User: What surface does this antibody Fv cover on its target, a SnoaL-like domain-containing protein?

Target: MTVTTTAAEVEFGLLYAEVQQFYSRQMQLFDSFEAEPWAQTFTEDAVFDVPTLPAPVVGRAALASNVRRNAEVHAGSGELLRHWLGMLDARQQSDGTVHTRSYALVYLTPRGGEPRVHRVCVMEDVLVPAPGGWQVAHRLVTRDDLP

Starting heavy (HC) and light (LC) variable domains: VH: QVQLQQSDAELVKPGASVKISCKASGYTFAVSTIHWAKQKPEQGLEWIGYIFPYSGISKYNEKFKGKATLTADKSSSTAYMQLNSLTSEDSAVYFCKRFTFKHWGQGTTLTVSS VL: DIQMTQSPASLSVSVGETVTITCRASENIYDNLAWYQQKQGKSPQLLVYAADKLADGVPSRFSGSGSGTQYSLKINSLQSEDFGSYYCQHNFYAPLTFGGGTRLEIK

Here is the predicted structure of the unmutated complex.
Amino acid sequence: MTVTTTAAEVEFGLLYAEVQQFYSRQMQLFDSFEAEPWAQTFTEDAVFDVPTLPAPVVGRAALASNVRRNAEVHAGSGELLRHWLGMLDARQQSDGTVHTRSYALVYLTPRGGEPRVHRVCVMEDVLVPAPGGWQVAHRLVTRDDLP
Amino acid sequence: QVQLQQSDAELVKPGASVKISCKASGYTFAVSTIHWAKQKPEQGLEWIGYIFPYSGISKYNEKFKGKATLTADKSSSTAYMQLNSLTSEDSAVYFCKRFTFKHWGQGTTLTVSS
Amino acid sequence: DIQMTQSPASLSVSVGETVTITCRASENIYDNLAWYQQKQGKSPQLLVYAADKLADGVPSRFSGSGSGTQYSLKINSLQSEDFGSYYCQHNFYAPLTFGGGTRLEIK
């Protein structure tokens, strides 16, 4: 069987790999509380709408502040969090943006204890092109354990 | 440069609705939030809400839920705010602005008069 | 909701004086605070963002300071064009509330 790959199919394959690499790096930054590098993966006025916050956060500066606050709260707990993103669906738009939908599994491991699934989430993003890759302009997260 | 041009002043009767426009230029409208604020004469500013034009997702100050409806038209780079069931308490200047705080529309004066 | 308490509500001063305006947030906003100047009949204009960073083109006689819940705008050697109204606004998470404003008048 001969498979013919078009230029459009190659472009999509490269795009998909770029988006996967972007998220892999972004989640590792988030897990290690690297506030400023993580915030730089968002546009200046990005909207970050997640159920763990009292209201959506708007803006890169406030996003960095939230990571720093989480680092303060997490200090000394001994717990490790891992955000594992999978089942990525990426759809490029005619304006150059990429819509993504993925599942985020958040694993928690207490110090000296057993790892467990802490959260199961659906993450929906609008990605925009930026120097050196992608930035998130809008993130909506929903949690399976919430109504 | 970045500009936000709002529609002209409105004089309307109580109970009516009005739709204020905010036409943007000089930046990528679809993926940047538009925020709205209200200012009554000799009073301060109130934040109404924002819209993310690409998806149409909006968030409101609870005080304005049911009063204001935010929409956007990506093809014309124009954001809209509709105000319903108008009363004299809605008489004010309404501003659109970008999140970056630097770029404000010129304001639209709404007068609700019987 | 994060509430912003701004003081004073009004102030009568002379050209050349130094003025300080304050804003208190009801909770830590982590320096996510802006200051605006508004002239009669005009849109607000940004003076300071991120608590202490001057916007482009703003004279150095303006400065912002503070952290946590307490923030200030200082105007050194006041000029005639500085009279008008001043507002703070937080941008931490919605609703992005404004302070009540300060009217700065010529004595």

Reply: HC lies across strands bearing target Val47, Val126 and His138 and reaches the acidic loop at Glu44 and Asp45. LC covers the helix from Ala62 to Arg69, and both chains meet the loop around Pro56. Numbering is sequential along each chain. All structures here are predicted, and every binding outcome is computed from them, not measured.

User: What does HC T100S do?

Reply: It gives a poorer predicted binder than the starting design. HC Thr100, in CDR-H3, rests against target Glu44. Serine lacks its methyl group and holds no steady contact, which may explain the drop, although LC Phe92 picks up target Arg69.

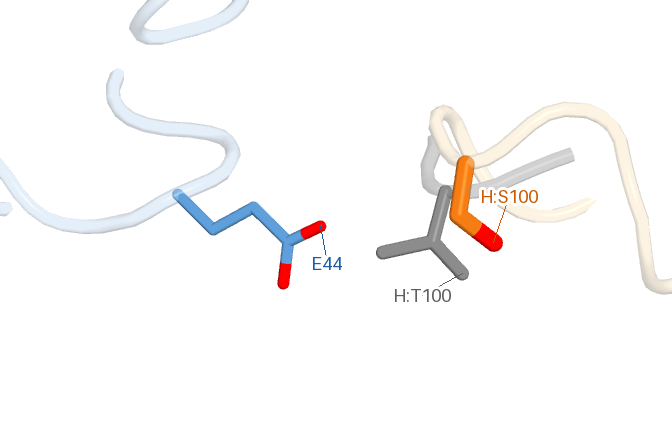
HC T100S beside target Glu44, with the old side chain gray, the new one orange and target residues blue. Dashes in these pictures mark polar contacts in a single prediction; the discussion ignores those that don't recur across predictions.

User: And HC K59L, in CDR-H2?

Reply: It scores about level, so lysine stays. Both side chains lie against target Pro56, suggesting that this contact uses lysine's hydrocarbon stretch more than its charge.

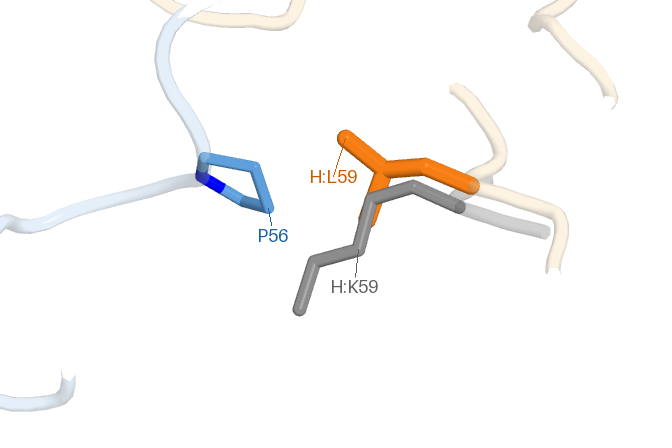
HC K59L with target Pro56.

User: What about HC Y50S?

Reply: This substitution is expected to hurt badly. The ring of HC Tyr50, in CDR-H2, covers target Val47 and Val58, and with serine the complex has no reliable predicted arrangement. A small polar side chain probably leaves those hydrophobic valines without a partner.

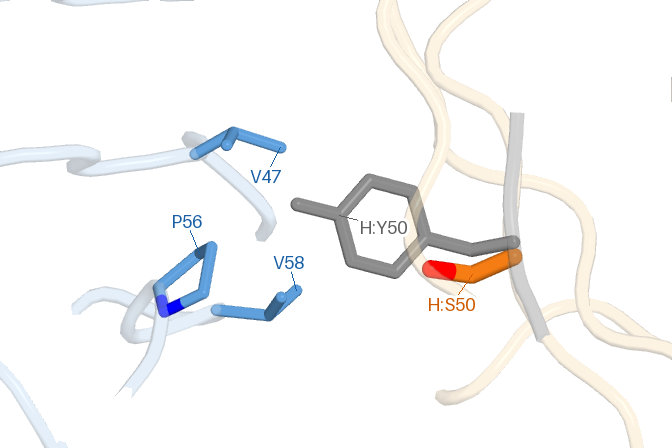
HC Y50S laid onto the earlier design's pose, with target Val47, Pro56 and Val58.

User: How does LC N32T fare?

Reply: It scores far below the parent sequence. LC Asn32, in CDR-L1, sits against target Ala62 and hydrogen-bonds to its backbone and to Ser65. The threonine variant cannot be placed with confidence, perhaps because its shorter, branched side chain cannot reproduce the amide's bonds to the helix.

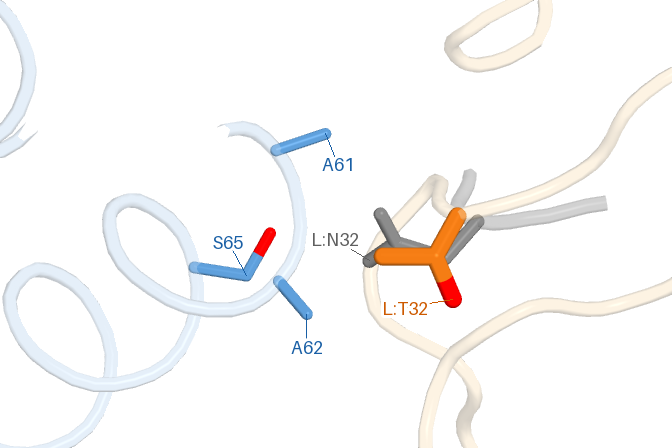
LC N32T with target Ala61, Ala62 and Ser65.

User: What happens with HC F99A?

Reply: It is a much poorer predicted binder. HC Phe99, in CDR-H3, spreads over target Asp45, Val58 and Gly59, whereas alanine leaves the binding arrangement uncertain. It presumably gives up those contacts and offers nothing in exchange.

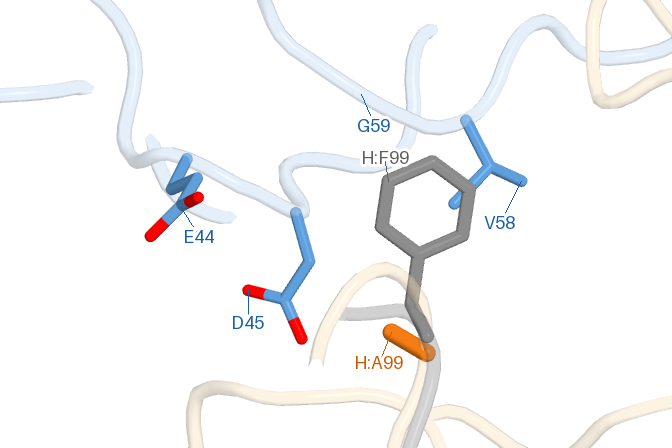
HC F99A laid onto the earlier design's pose, with target Glu44, Asp45, Val58 and Gly59.

User: And HC S55L?

Reply: It scores far above the starting design and becomes the parent sequence. HC Ser55, in CDR-H2, has no lasting contact, but leucine reaches target Val126 and His138, and neighbouring HC Tyr54 now also leans on target Thr97. The gain likely comes from burying more of the strand surface under a nonpolar side chain.

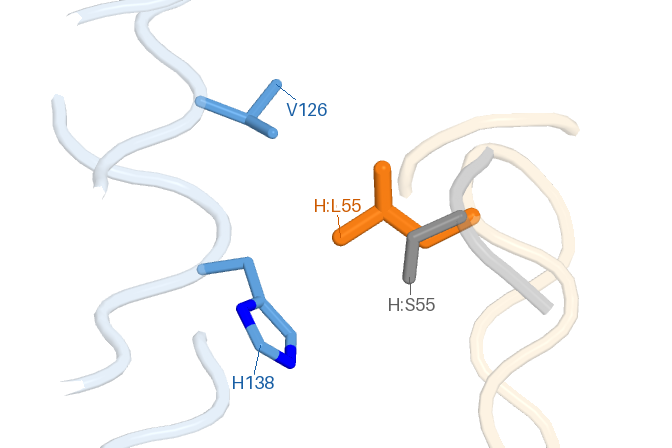
HC S55L with target Val126 and His138.

User: With that leucine in place, what does HC Y54I do?

Reply: It is expected to hurt. HC Tyr54 hydrogen-bonds to target Thr97 and His99 and presses against both, as well as Val126. Isoleucine still touches Thr97 and Val126 but loses His99 and cannot make those bonds. A new hydrogen bond from HC Thr33 to target Asp45 apparently does not compensate.

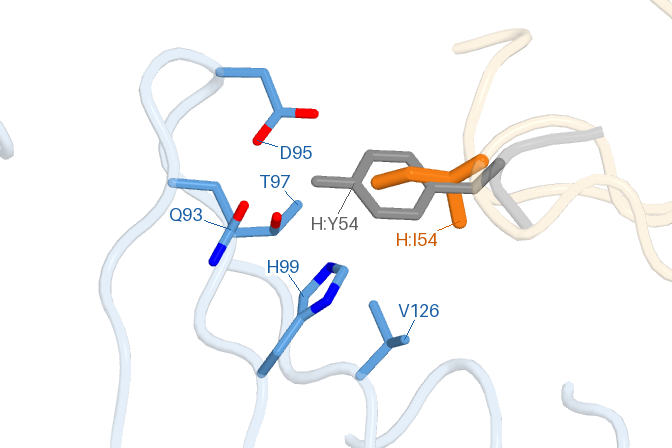
HC Y54I with target Gln93, Asp95, Thr97, His99 and Val126.

User: What about HC Y54E?

Reply: This is a better predicted binder, and it joins HC Leu55 in the parent sequence. Glutamate keeps the hydrogen bonds to target Thr97 and His99 and still lies against His99 and Val126. Taken with isoleucine, this suggests that hydrogen bonding matters more here than a ring. The contacts do not explain why it beats tyrosine, however: its charge sits near the like-charged target Asp95, and LC Tyr30 loses a backbone hydrogen bond to target Ser65.

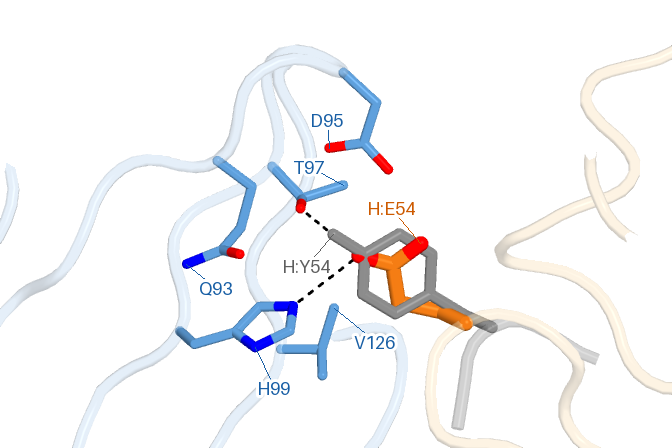
HC Y54E with target Gln93, Asp95, Thr97, His99 and Val126.

User: How does HC I57F compare?

Reply: Predicted binding is essentially unchanged. HC Ile57, in CDR-H2, only grazes target His138. Phenylalanine makes fuller contact with it, to no evident benefit, so isoleucine stays.

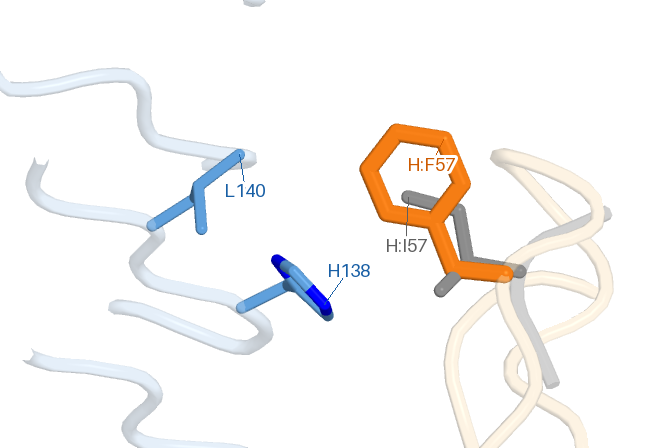
HC I57F with target His138 and Leu140.

User: What comes of LC N32F?

Reply: It is expected to hurt considerably. The ring lies along target Ala61, Ala62 and Ser65 but gives up asparagine's hydrogen bond to Ser65. LC Tyr30 also loses target Ser65, and LC Phe92 loses Ala62 and Asn66, although HC Val31 gains target Ala137. With threonine also faring poorly, this spot seems to need both the size and the polarity of asparagine.

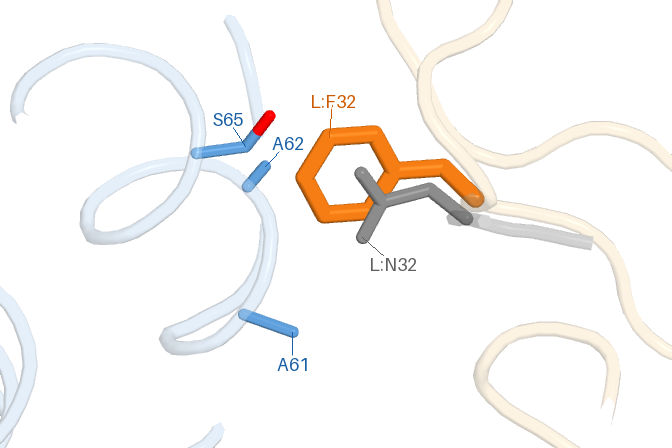
LC N32F with target Ala61, Ala62 and Ser65.

User: And HC L55F?

Reply: It scores far below the parent sequence. Phenylalanine keeps target Val126 but trades His138 for His99, and HC Glu54 loses its own contact with Val126. The rigid ring may crowd its neighbour where leucine fits beside it.

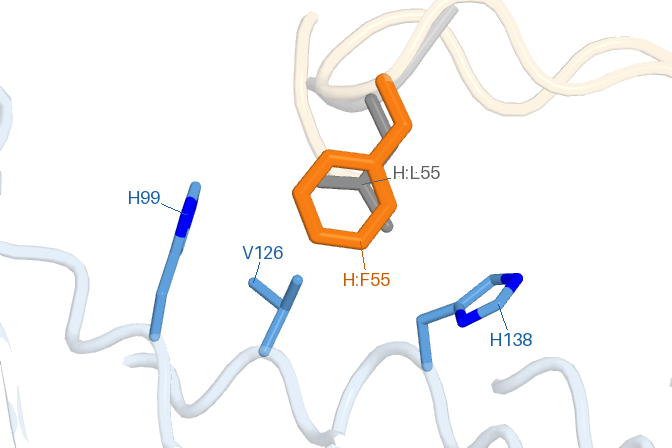
HC L55F with target His99, Val126 and His138.

User: What does HC F99S do?

Reply: It scores about the same, and phenylalanine stays. Serine gives up target Val58 and Gly59 but still touches Asp45 and now hydrogen-bonds to it. Around it, HC Thr100 picks up target Val58, HC Phe101 meets Asp45, and HC Lys59 forms a salt bridge with target Asp49. HC Thr33 loses its backbone bond to Asp45, and LC Tyr93 loses target Val57. The hydroxyl, which alanine lacks, and this rearrangement may offset the missing ring.

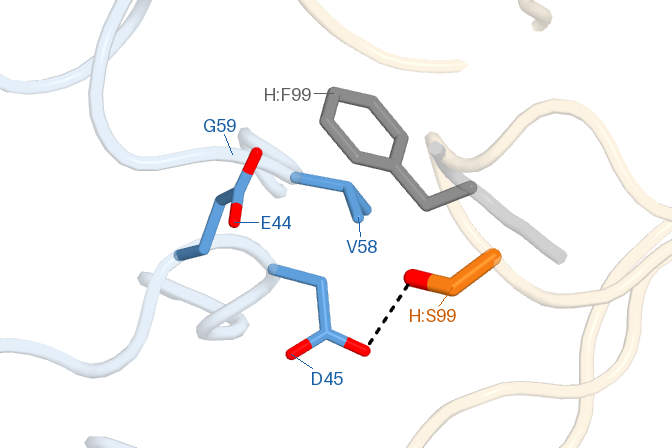
HC F99S with target Glu44, Asp45, Val58 and Gly59.

User: And HC F99K at the same position?

Reply: That gives a much poorer predicted binder. Lysine forms a salt bridge with target Glu44 and touches Asp45, while LC Tyr30 regains its backbone bond to target Ser65. Yet it loses Val58 and Gly59 without the rearrangement seen with serine. Confining a long, charged side chain here may cost more than the salt bridge returns.

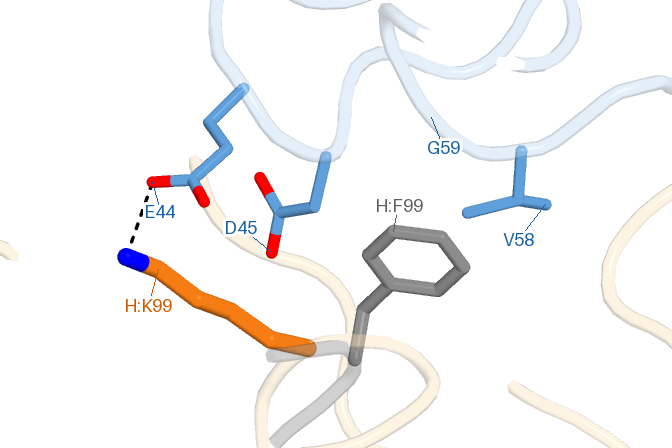
HC F99K with target Glu44, Asp45, Val58 and Gly59.

User: What about HC V31I, in CDR-H1?

Reply: It makes no appreciable predicted difference, so valine stays. Either residue rests on target Val128, and the extra carbon finds no new partner.

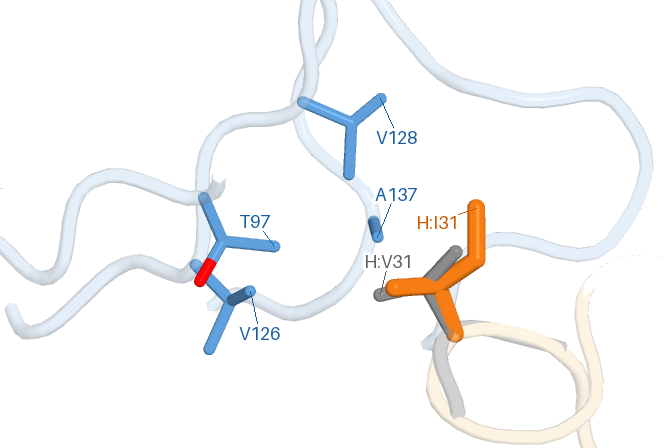
HC V31I with target Thr97, Val126, Val128 and Ala137.

User: How does HC T100S fare on the current parent sequence?

Reply: This time it scores about level, and threonine stays. Serine again lets go of target Glu44. The improved CDR-H2 might make that contact less important, but the contacts do not show why the two steps differ.

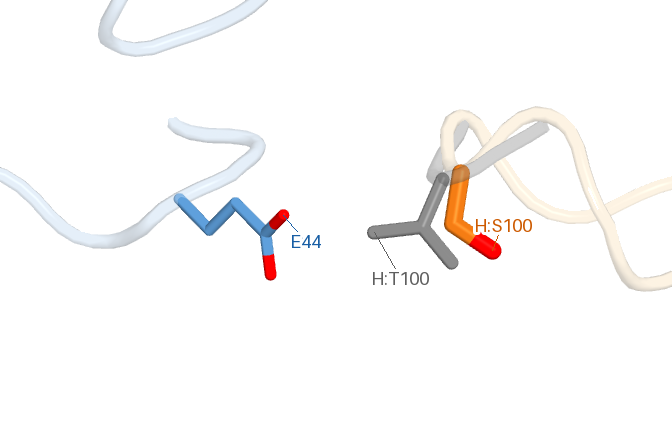
HC T100S with target Glu44.

User: Which design comes out best, and what does this target want?

Reply: The best carries HC S55L+Y54E, a far better predicted binder than the start, with a confidently modelled interface.

Its sequences: VH: QVQLQQSDAELVKPGASVKISCKASGYTFAVSTIHWAKQKPEQGLEWIGYIFPELGISKYNEKFKGKATLTADKSSSTAYMQLNSLTSEDSAVYFCKRFTFKHWGQGTTLTVSS VL: DIQMTQSPASLSVSVGETVTITCRASENIYDNLAWYQQKQGKSPQLLVYAADKLADGVPSRFSGSGSGTQYSLKINSLQSEDFGSYYCQHNFYAPLTFGGGTRLEIK

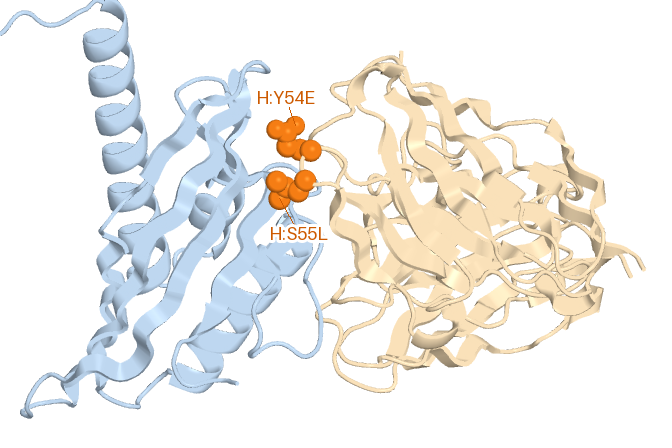
The whole final complex, with the target pale blue, the binder pale orange and side chains that differ from the start as orange spheres.

On the strands, the predictions favor leucine at HC 55 against target Val126 and His138, beside a hydrogen-bonding side chain at HC 54 for Thr97 and His99, with glutamate the best tried. They also favor tyrosine at HC 50 over target Val47 and Val58, and asparagine at LC 32 against the helix at Ala62 and Ser65. HC 99 accepts either phenylalanine covering the loops or serine bonding to target Asp45.

HC 31, 57 and 59 tolerate the hydrophobic substitutions tried, without predicted gain, and threonine is the safer choice at HC 100. The predictions argue against serine at HC 50, isoleucine at HC 54, phenylalanine at HC 55, threonine or phenylalanine at LC 32, and alanine or lysine at HC 99, even though lysine finds an opposite charge.